A GH25 family lysozyme from Lactococcus lactis is the target, though the sequence below may be only one domain of it. Enzymes of this family cut the peptidoglycan of bacterial cell walls. The surface covered by the binder is a patch of neighboring strands, largely greasy, bordered by loops that add polar and charged groups.

Target: VPSDFVFIKATEGTKYINPTWREQADQVTQANKLLGFYHFASTGNPIAEADFFISVVKDYIGKAVLVLDFEAGAINAWGNIGARQFLNRVKEKTGINPMIYMSAEVTR

The binder is a 70-residue miniprotein with an extended N-terminal stretch followed by helices.

Starting binder: QVLHFSENHVPFADIEYVVRLAKRVKGEKGVKSVLRKLLSMFQMSLKSPNITDEQRKLTEEQIEEVKSKL

Modelled complex:
Amino acid sequence: VPSDFVFIKATEGTKYINPTWREQADQVTQANKLLGFYHFASTGNPIAEADFFISVVKDYIGKAVLVLDFEAGAINAWGNIGARQFLNRVKEKTGINPMIYMSAEVTR
Amino acid sequence: QVLHFSENHVPFADIEYVVRLAKRVKGEKGVKSVLRKLLSMFQMSLKSPNITDEQRKLTEEQIEEVKSKL
């Protein structure tokens, strides 16, 4: 069976927005699949990145899974402390514990 | 631009939130389908050659939580 959920890129860093995220979200919703949005973590301030992510997808809070895409560059810059700051900020603002999706290549 | 799960990535999720959302979106009938997909995701990360012992332990705990809801 095809995927029952789709996680769409919403944002990256503090400035990038996926230009087709709303169209993709509409397609997922119309297909009656579980919708998620992911933020691709960069090397900036984790709190600022969380606030940016939330601001973009605000109409979907409570209607989608929220995801931190936490890859090598951000892992090196943020460490566990920065990732926790992002996750805690999202929880504080939305009431939702985001999923974290991290590269296995970074050992800890 | 969609997230692709692979052996090189390890997810961790609030399974109870995902289940609540699945109930609202897909009804009770669709919850098990979502749970099976979560299980597949977690099981795929166990195949990673780079998974750490701590990541493996947490992933196994998430697998058990998903199985308990199936």

On the target, Phe5 to Lys9 form one strand of the patch and Met99 to Ser103 another, with Leu34, Tyr38, Val65 and Val67 adding more hydrophobic surface. Asp4 supplies negative charge at one edge. The binder's extended stretch runs along both strands: its Gln1 and Leu3 pair backbone to backbone with the target's Lys9 and Phe7, while its Val10 and Phe12 pair with Met102 and Ile100. Its first two helices cover the target's Leu34, Ala64, Val65, Phe5 and Asp4.

All structures and outcomes here are computed, not measured: each shift in binding reflects how favorably a structure prediction model rates that variant's interface. Each candidate is compared with the baseline, the best design so far, which at first is the starting binder.

### Candidate 1: Pro11Asp + Phe12Ser + Ala13Phe

These replacements fall at the end of the binder's first strand. Pro11 only grazes the target's Met99, Ile100 and Tyr101. Phe12 pairs with the backbone of Ile100 and lies against Ile100 and Met102, while Ala13 rests on Met99.

The combination ranks far lower than the baseline, which stays unchanged. Asp11 now makes the backbone hydrogen bond with Ile100, Ser12 has only glancing contacts, and Phe13 reaches the target's Val65 and Met99. Losing the large aromatic side chain at 12 may contribute, but the three effects cannot be separated here.

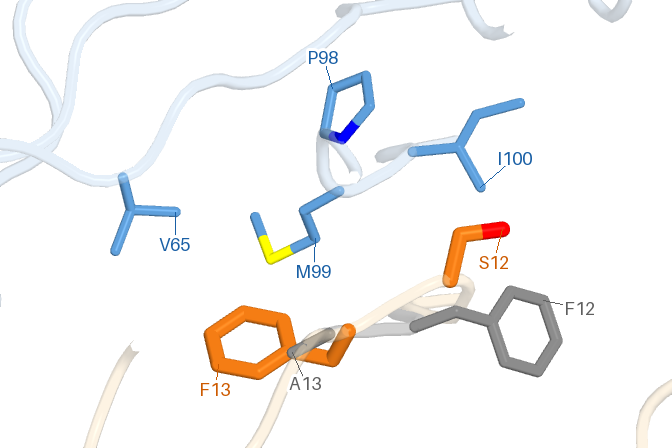
Close-up of Phe12Ser and Ala13Phe, with old side chains gray, new ones orange and the target's Val65, Pro98, Met99 and Ile100 blue. Here and below, any dashes link polar atoms that lie close in one sampled model; the description keeps to bonds found in a majority of the models.

### Candidate 2: Ser33His

Ser33, on the binder's second helix, hydrogen-bonds to the target's Asp4.

The replacement is predicted to be neutral, and the baseline keeps Ser33. His33 retains the hydrogen bond and adds side-chain contact with Asp4. Both residues are polar, which probably explains why either suits this acidic edge.

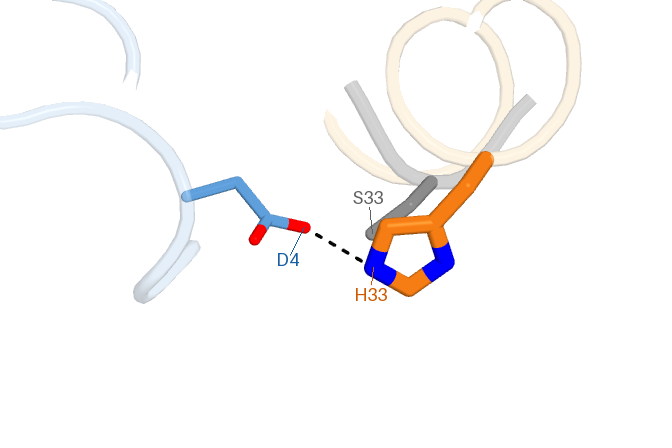
Close-up of Ser33His beside the target's Asp4.

### Candidate 3: Met41Phe

Met41, also on the second helix, leans on the target's Met99.

Phe41 is tolerated: the candidate ranks level with the baseline, which is kept. The new ring sits against the target's Phe5 instead of Met99. One large hydrophobic side chain stands in for another, so a greasy contact survives even though the partner changes.

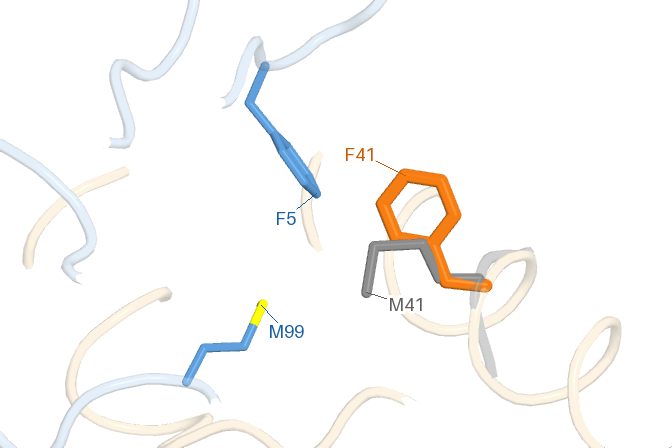
Close-up of Met41Phe with the target's Phe5 and Met99.

### Candidate 4: Val2Thr

Val2 lies in the binder's N-terminal loop, against the target's Val6.

The predicted effect is negligible, and Val2 stays in the baseline. Thr2 keeps the contact with Val6. The two side chains are similar in size, which likely makes the added polarity affordable here.

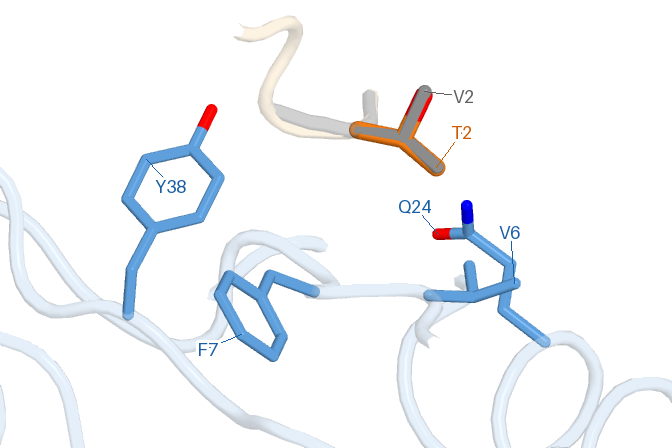
Close-up of Val2Thr with the target's Val6, Phe7, Gln24 and Tyr38.

### Candidate 5: Ala13Tyr + Tyr17Phe + Lys37Arg

Ala13 touches the target's Met99. Tyr17, on the first helix, hydrogen-bonds to the backbone of Ala64 and covers Ala64 and Ile96. Lys37, on the second helix, lies along Phe5.

Together, the replacements are predicted to be severely damaging, so none is carried forward. Tyr13 spreads over the target's Phe5, Phe7 and Met99, and Arg37 forms a salt bridge with Asp4. Phe17 still has hydrophobic contacts but, lacking a hydroxyl, loses the hydrogen bond to Ala64. That loss may matter, as may the disappearance of Phe12's backbone pairing with Ile100; no single replacement can be blamed.

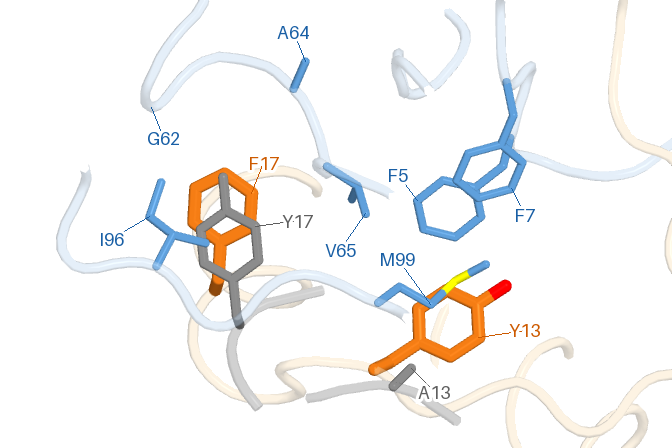
Close-up of Tyr17Phe and Ala13Tyr with the target's Phe5, Phe7, Gly62, Ala64, Val65, Ile96 and Met99.

### Candidate 6: Ala13Val + Val18Ile + Lys37Glu

The baseline's Ala13 meets the target's Met99, Val18 on the first helix skims Leu34 and Val65, and Lys37 lies along Phe5.

This combination is predicted to be advantageous, and all three replacements enter the baseline. Val13 stays on Met99, while Ile18 gains firmer contact with the target's Phe5 and Val65. Glu37 hydrogen-bonds to Ser3 and to the backbone of Asp4, despite sitting near Asp4's like charge. Larger hydrophobic side chains at 13 and 18 plausibly help, as may the new hydrogen bonds, but their shares remain unknown.

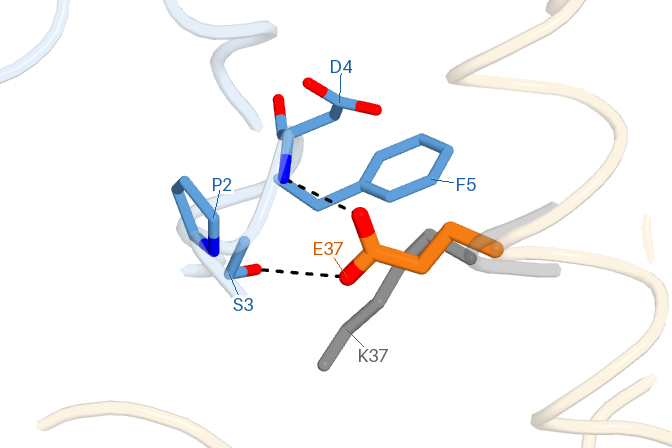
Close-up of Lys37Glu with the target's Pro2, Ser3, Asp4 and Phe5.

### Candidate 7: Leu21Asp

Leu21, on the first helix, nestles against the target's Lys63, Ala64 and Val65.

The replacement ranks lower, and Leu21 stays. Asp21 has only light contacts in the same area. A short, charged side chain is probably a poor substitute for leucine beside Ala64 and Val65, and nearby Lys63 does not form a salt bridge with it.

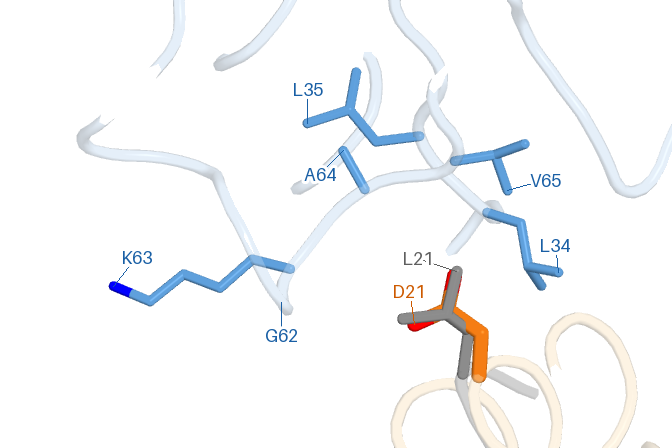
Close-up of Leu21Asp with the target's Leu34, Leu35, Gly62, Lys63, Ala64 and Val65.

### Candidate 8: Leu38Tyr

On the second helix, Leu38 presses against the target's Phe5.

Tyr38 is predicted to be deleterious, and the baseline does not change. The new side chain still meets Phe5, but the binder's Ile18 and Val34 both lose their contact with that residue. The bulkier tyrosine may crowd its neighbors, though the contacts alone do not prove it.

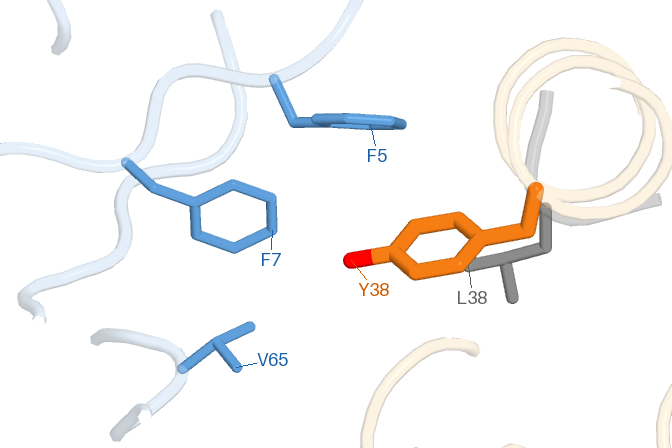
Close-up of Leu38Tyr with the target's Phe5, Phe7 and Val65.

### Candidate 9: Ile51Thr

Ile51 sits in a binder loop and merely brushes the target's Ala104.

The predicted effect is negative, so Ile51 is retained. Thr51 touches Ala104 just as lightly, so its own contacts do not explain the result. Elsewhere, the binder's Gln55 loses its hydrogen bonds to the backbone of Ser103 and Ala104, which hints at an indirect effect.

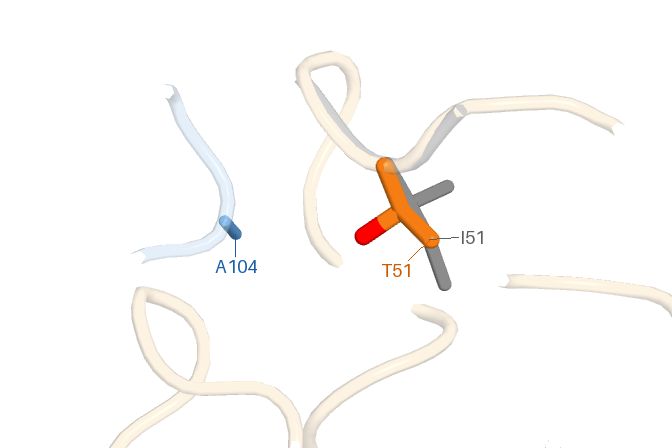
Close-up of Ile51Thr beside the target's Ala104.

### Candidate 10: Phe12Glu + Lys26Asn + Gln55Ile

Phe12 pairs with the target's Ile100 and covers Ile100 and Met102. Lys26, on the first helix, forms a salt bridge with Asp4, hydrogen-bonds to the backbone of Asn32 and lies along Leu34. Gln55, on the third helix, hydrogen-bonds to the backbone of Ser103, Ala104 and Val106.

The set ranks lower than the baseline, and all three original residues remain. Glu12 keeps the backbone pairing and gains a salt bridge with the target's Arg84, but loses Met102. Asn26 keeps only the hydrogen bond to Asn32, and Ile55 exchanges its hydrogen bonds for contact with Met102. The lost Asp4 salt bridge is one likely cost among several that cannot be separated.

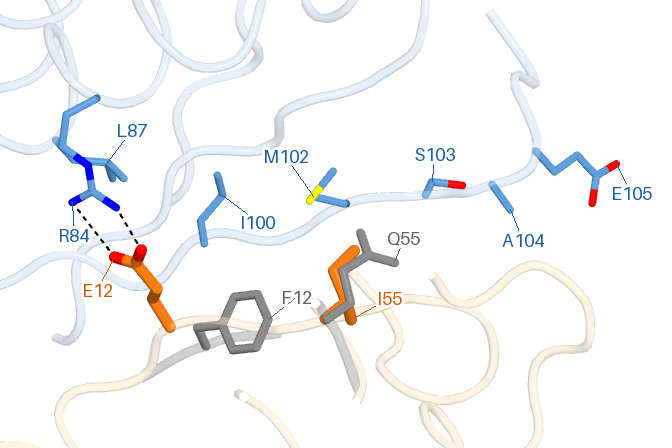
Close-up of Phe12Glu and Gln55Ile with the target's Arg84, Leu87, Ile100, Met102, Ser103, Ala104 and Glu105.

### Candidate 11: Leu3Ala

Leu3, in the N-terminal loop, pairs with the backbone of the target's Phe7 and fits against Phe7, Tyr38 and Tyr101.

The replacement is predicted to be damaging, and Leu3 stays in the baseline. Ala3 retains the backbone pairing but touches only Tyr38 with its side chain. The smaller side chain probably leaves too little hydrophobic contact among these aromatic residues.

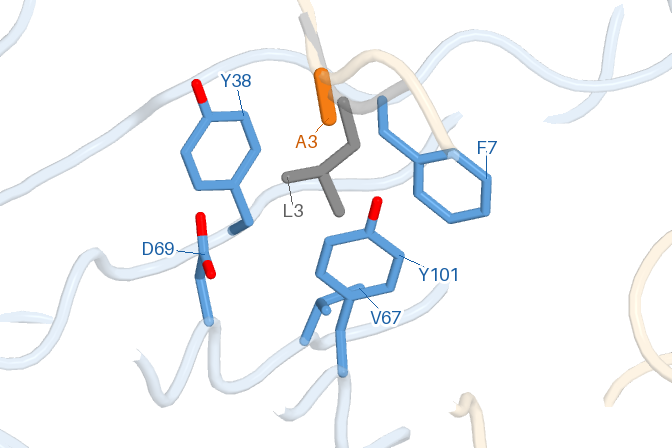
Close-up of Leu3Ala with the target's Phe7, Tyr38, Val67, Asp69 and Tyr101.

### Candidate 12: Phe12Ser

Here Phe12, with its backbone pairing to the target's Ile100 and its ring against Ile100 and Met102, is replaced alone.

The candidate ranks far lower, and Phe12 is kept. Ser12 preserves the backbone hydrogen bond but loses the side-chain contact with both target residues. A small polar group likely cannot replace the aromatic ring's hydrophobic contact, which supports a similar cost in Candidate 1.

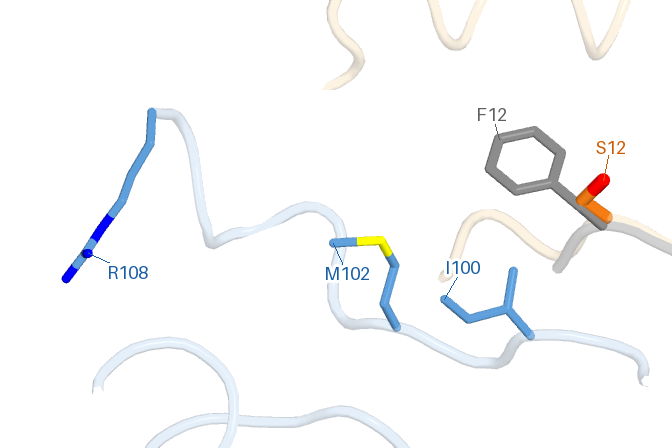
Close-up of Phe12Ser with the target's Ile100, Met102 and Arg108.

### Candidate 13: Lys26Gly

Lys26 joins the target's Asp4 in a salt bridge, hydrogen-bonds to the backbone of Asn32 and lies against Leu34.

Gly26 is predicted to be deleterious, leaving the baseline as it was. With no side chain, it holds no lasting contact with the target, and the neighboring Ile18 and Val25 also lose contacts. Removing the positive charge opposite Asp4 is a likely cause.

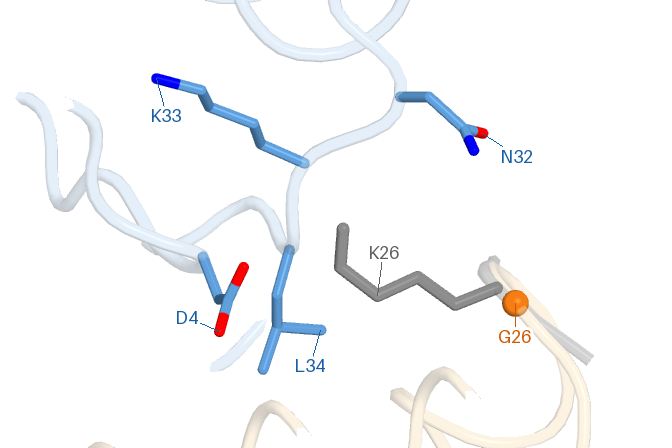
Close-up of Lys26Gly with the target's Asp4, Asn32, Lys33 and Leu34.

### Candidate 14: Pro11Phe

Pro11, on the first strand, grazes the target's Met99, Ile100 and Tyr101.

The replacement is predicted to be beneficial, and Phe11 joins the baseline. It settles firmly against Met99, while contacts elsewhere are both gained and lost. The larger aromatic surface beside a hydrophobic methionine probably accounts for the gain.

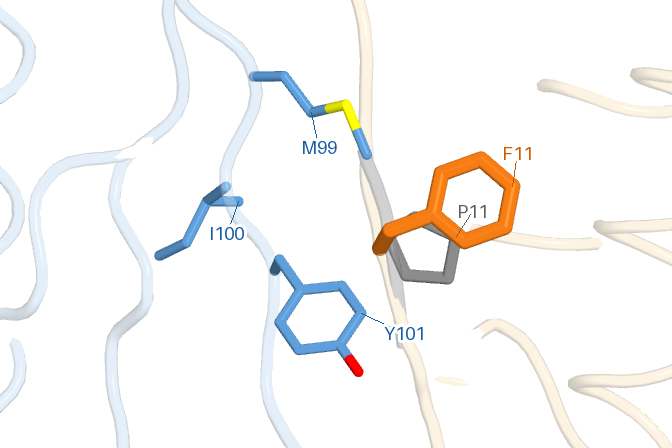
Close-up of Pro11Phe with the target's Met99, Ile100 and Tyr101.

### Candidate 15: Ala22Tyr + Arg24Tyr + Glu37Lys

Ala22 skims the target's Leu34, and Arg24 hydrogen-bonds to the backbone of Gly62; both are on the first helix. Glu37 hydrogen-bonds to Ser3 and to the backbone of Asp4, and also touches Phe5.

As a group, these replacements rank lower, so the baseline holds. Tyr22 gains contact with Leu34, Tyr24 loses its hold on the target, and Lys37 keeps only Phe5. The lost hydrogen bonds at 24 and 37 may both contribute, but the trio does not show which matters.

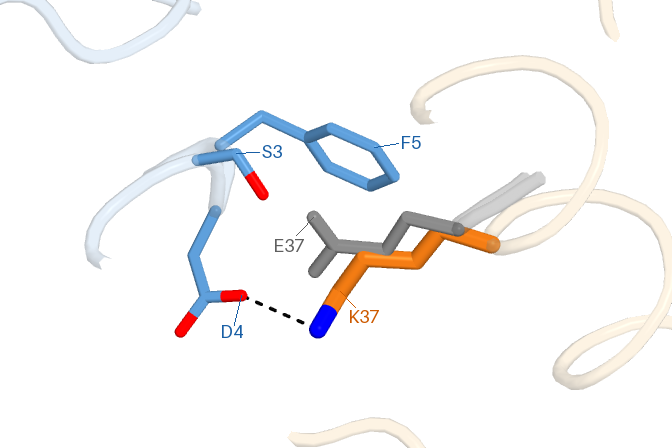
Close-up of Glu37Lys with the target's Ser3, Asp4 and Phe5.

### Candidate 16: Asn8Thr

Asn8, in the loop before the first strand, pairs backbone to backbone with the target's Ala104.

The change is predicted to be neutral, and Asn8 remains. Thr8 makes the same backbone hydrogen bond. Since that bond does not rely on the side chain, either residue can plausibly serve.

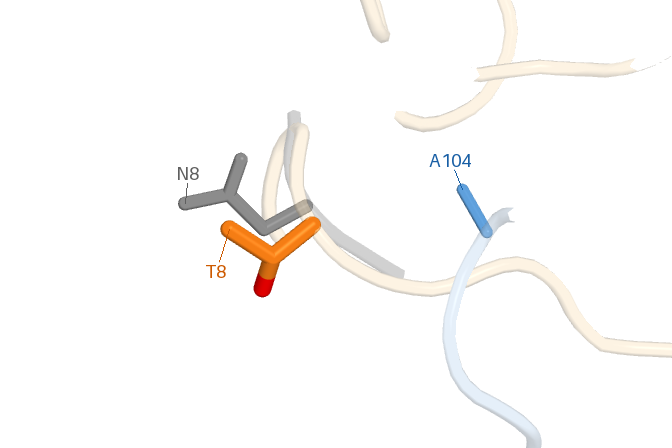
Close-up of Asn8Thr beside the target's Ala104.

### Candidate 17: Ser33Asn

In the current baseline, Ser33 makes only slight contact with the target's Asp4.

Asn33 is tolerated, ranking about equal, and Ser33 stays. The new side chain is just as lightly engaged. One uncharged polar residue replaces another at the edge, so little is likely to change.

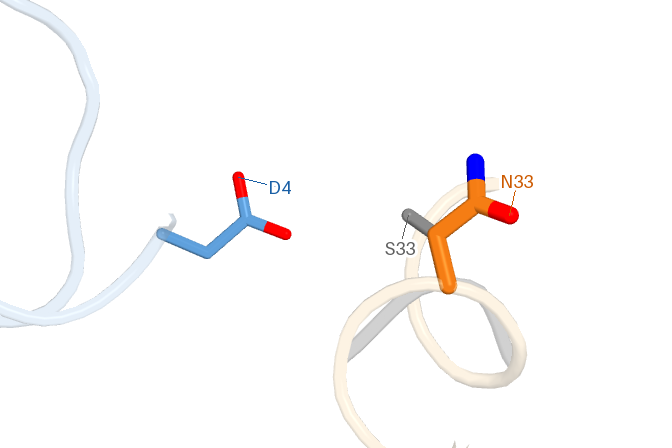
Close-up of Ser33Asn beside the target's Asp4.

### Candidate 18: Phe11Trp + Val34Ala + Leu38Gln

Phe11 lies on the target's Met99. On the second helix, Val34 contacts Asp4, Phe5 and Leu34, and Leu38 lightly touches Phe5.

The predicted effect of the combination is negative, and nothing is carried forward. Trp11 spreads across Phe7, Val67, Met99, Ile100 and Tyr101, yet this broader contact does not rescue the candidate. Ala34 keeps only Phe5, and Gln38 also rests there. Less hydrophobic bulk at 34 may hurt, but the result does not isolate it or condemn tryptophan.

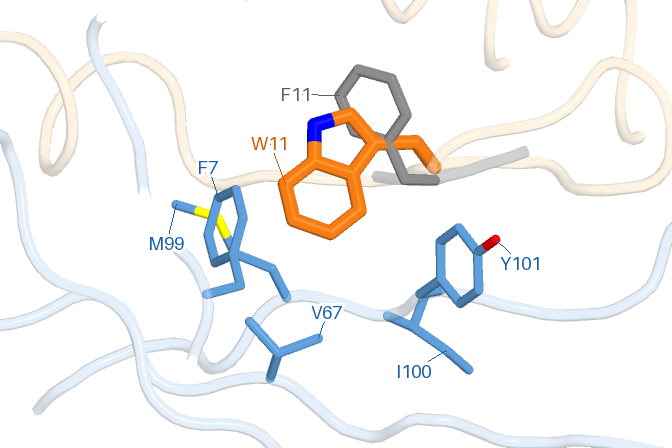
Close-up of Phe11Trp with the target's Phe7, Val67, Met99, Ile100 and Tyr101.

### Candidate 19: Leu3Val + Val13Ala + Val34Gln

Leu3 pairs with the target's Phe7 and contacts Phe7, Tyr38 and Tyr101. Val13 lies on Met99, and Val34 on Asp4, Phe5 and Leu34.

This set ranks lower than the baseline, which is retained. Val3 keeps the pairing and the contact with Phe7 but loses both tyrosines; Ala13 still meets Met99, and Gln34 keeps Phe5 and Leu34. The shorter side chain at 3 is a plausible contributor, though not an isolated one.

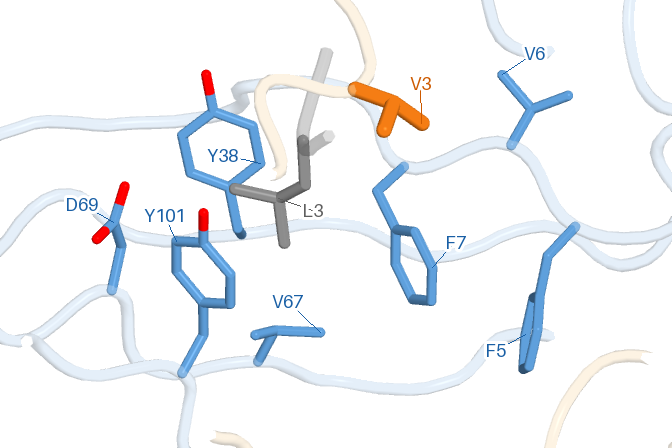
Close-up of Leu3Val with the target's Phe5, Val6, Phe7, Tyr38, Val67, Asp69 and Tyr101.

### The resulting design

The best design is the baseline established by Candidate 14. It differs from the starting binder by Pro11Phe, Ala13Val, Val18Ile and Lys37Glu, and is predicted to rank far higher.

Final binder: QVLHFSENHVFFVDIEYIVRLAKRVKGEKGVKSVLRELLSMFQMSLKSPNITDEQRKLTEEQIEEVKSKL

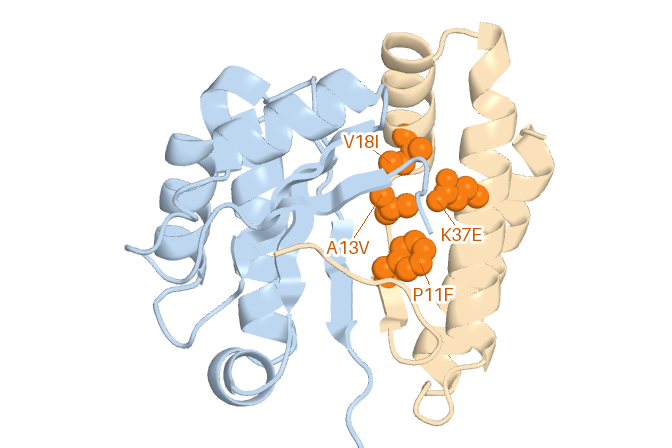
The whole final complex, with the target pale blue, the binder pale orange and the side chains that differ from the start shown as orange spheres.

### What this target wants from a binder

The predictions favor a hydrophobic extended stretch that also pairs with the target's strands. Position 12 calls most clearly for a large aromatic: Phe12Ser alone is strongly damaging even with its backbone hydrogen bond intact. Position 3 favors leucine, since alanine alone ranks lower and valine does so within a combination. At 11, phenylalanine improves on proline, while aspartate and tryptophan are tested only in mixed sets.

On the helices, position 21 needs a hydrophobic side chain rather than an acidic one, and leucine is preferred to tyrosine at 38. Lysine at 26 suits the target's Asp4; removing it with glycine is predicted to hurt. Glu37, Val13 and Ile18 belong to a favorable trio, but their separate values remain unknown. So does the value of Tyr17's hydrogen bond.

Positions 2, 8, 33 and 41 accept the similar or polar replacements tried there. The main things to avoid are small or polar substitutes at 12, a trimmed side chain at 3, an acid at 21 and loss of the positive charge at 26. Ile51 also deserves caution, although its contacts do not explain why.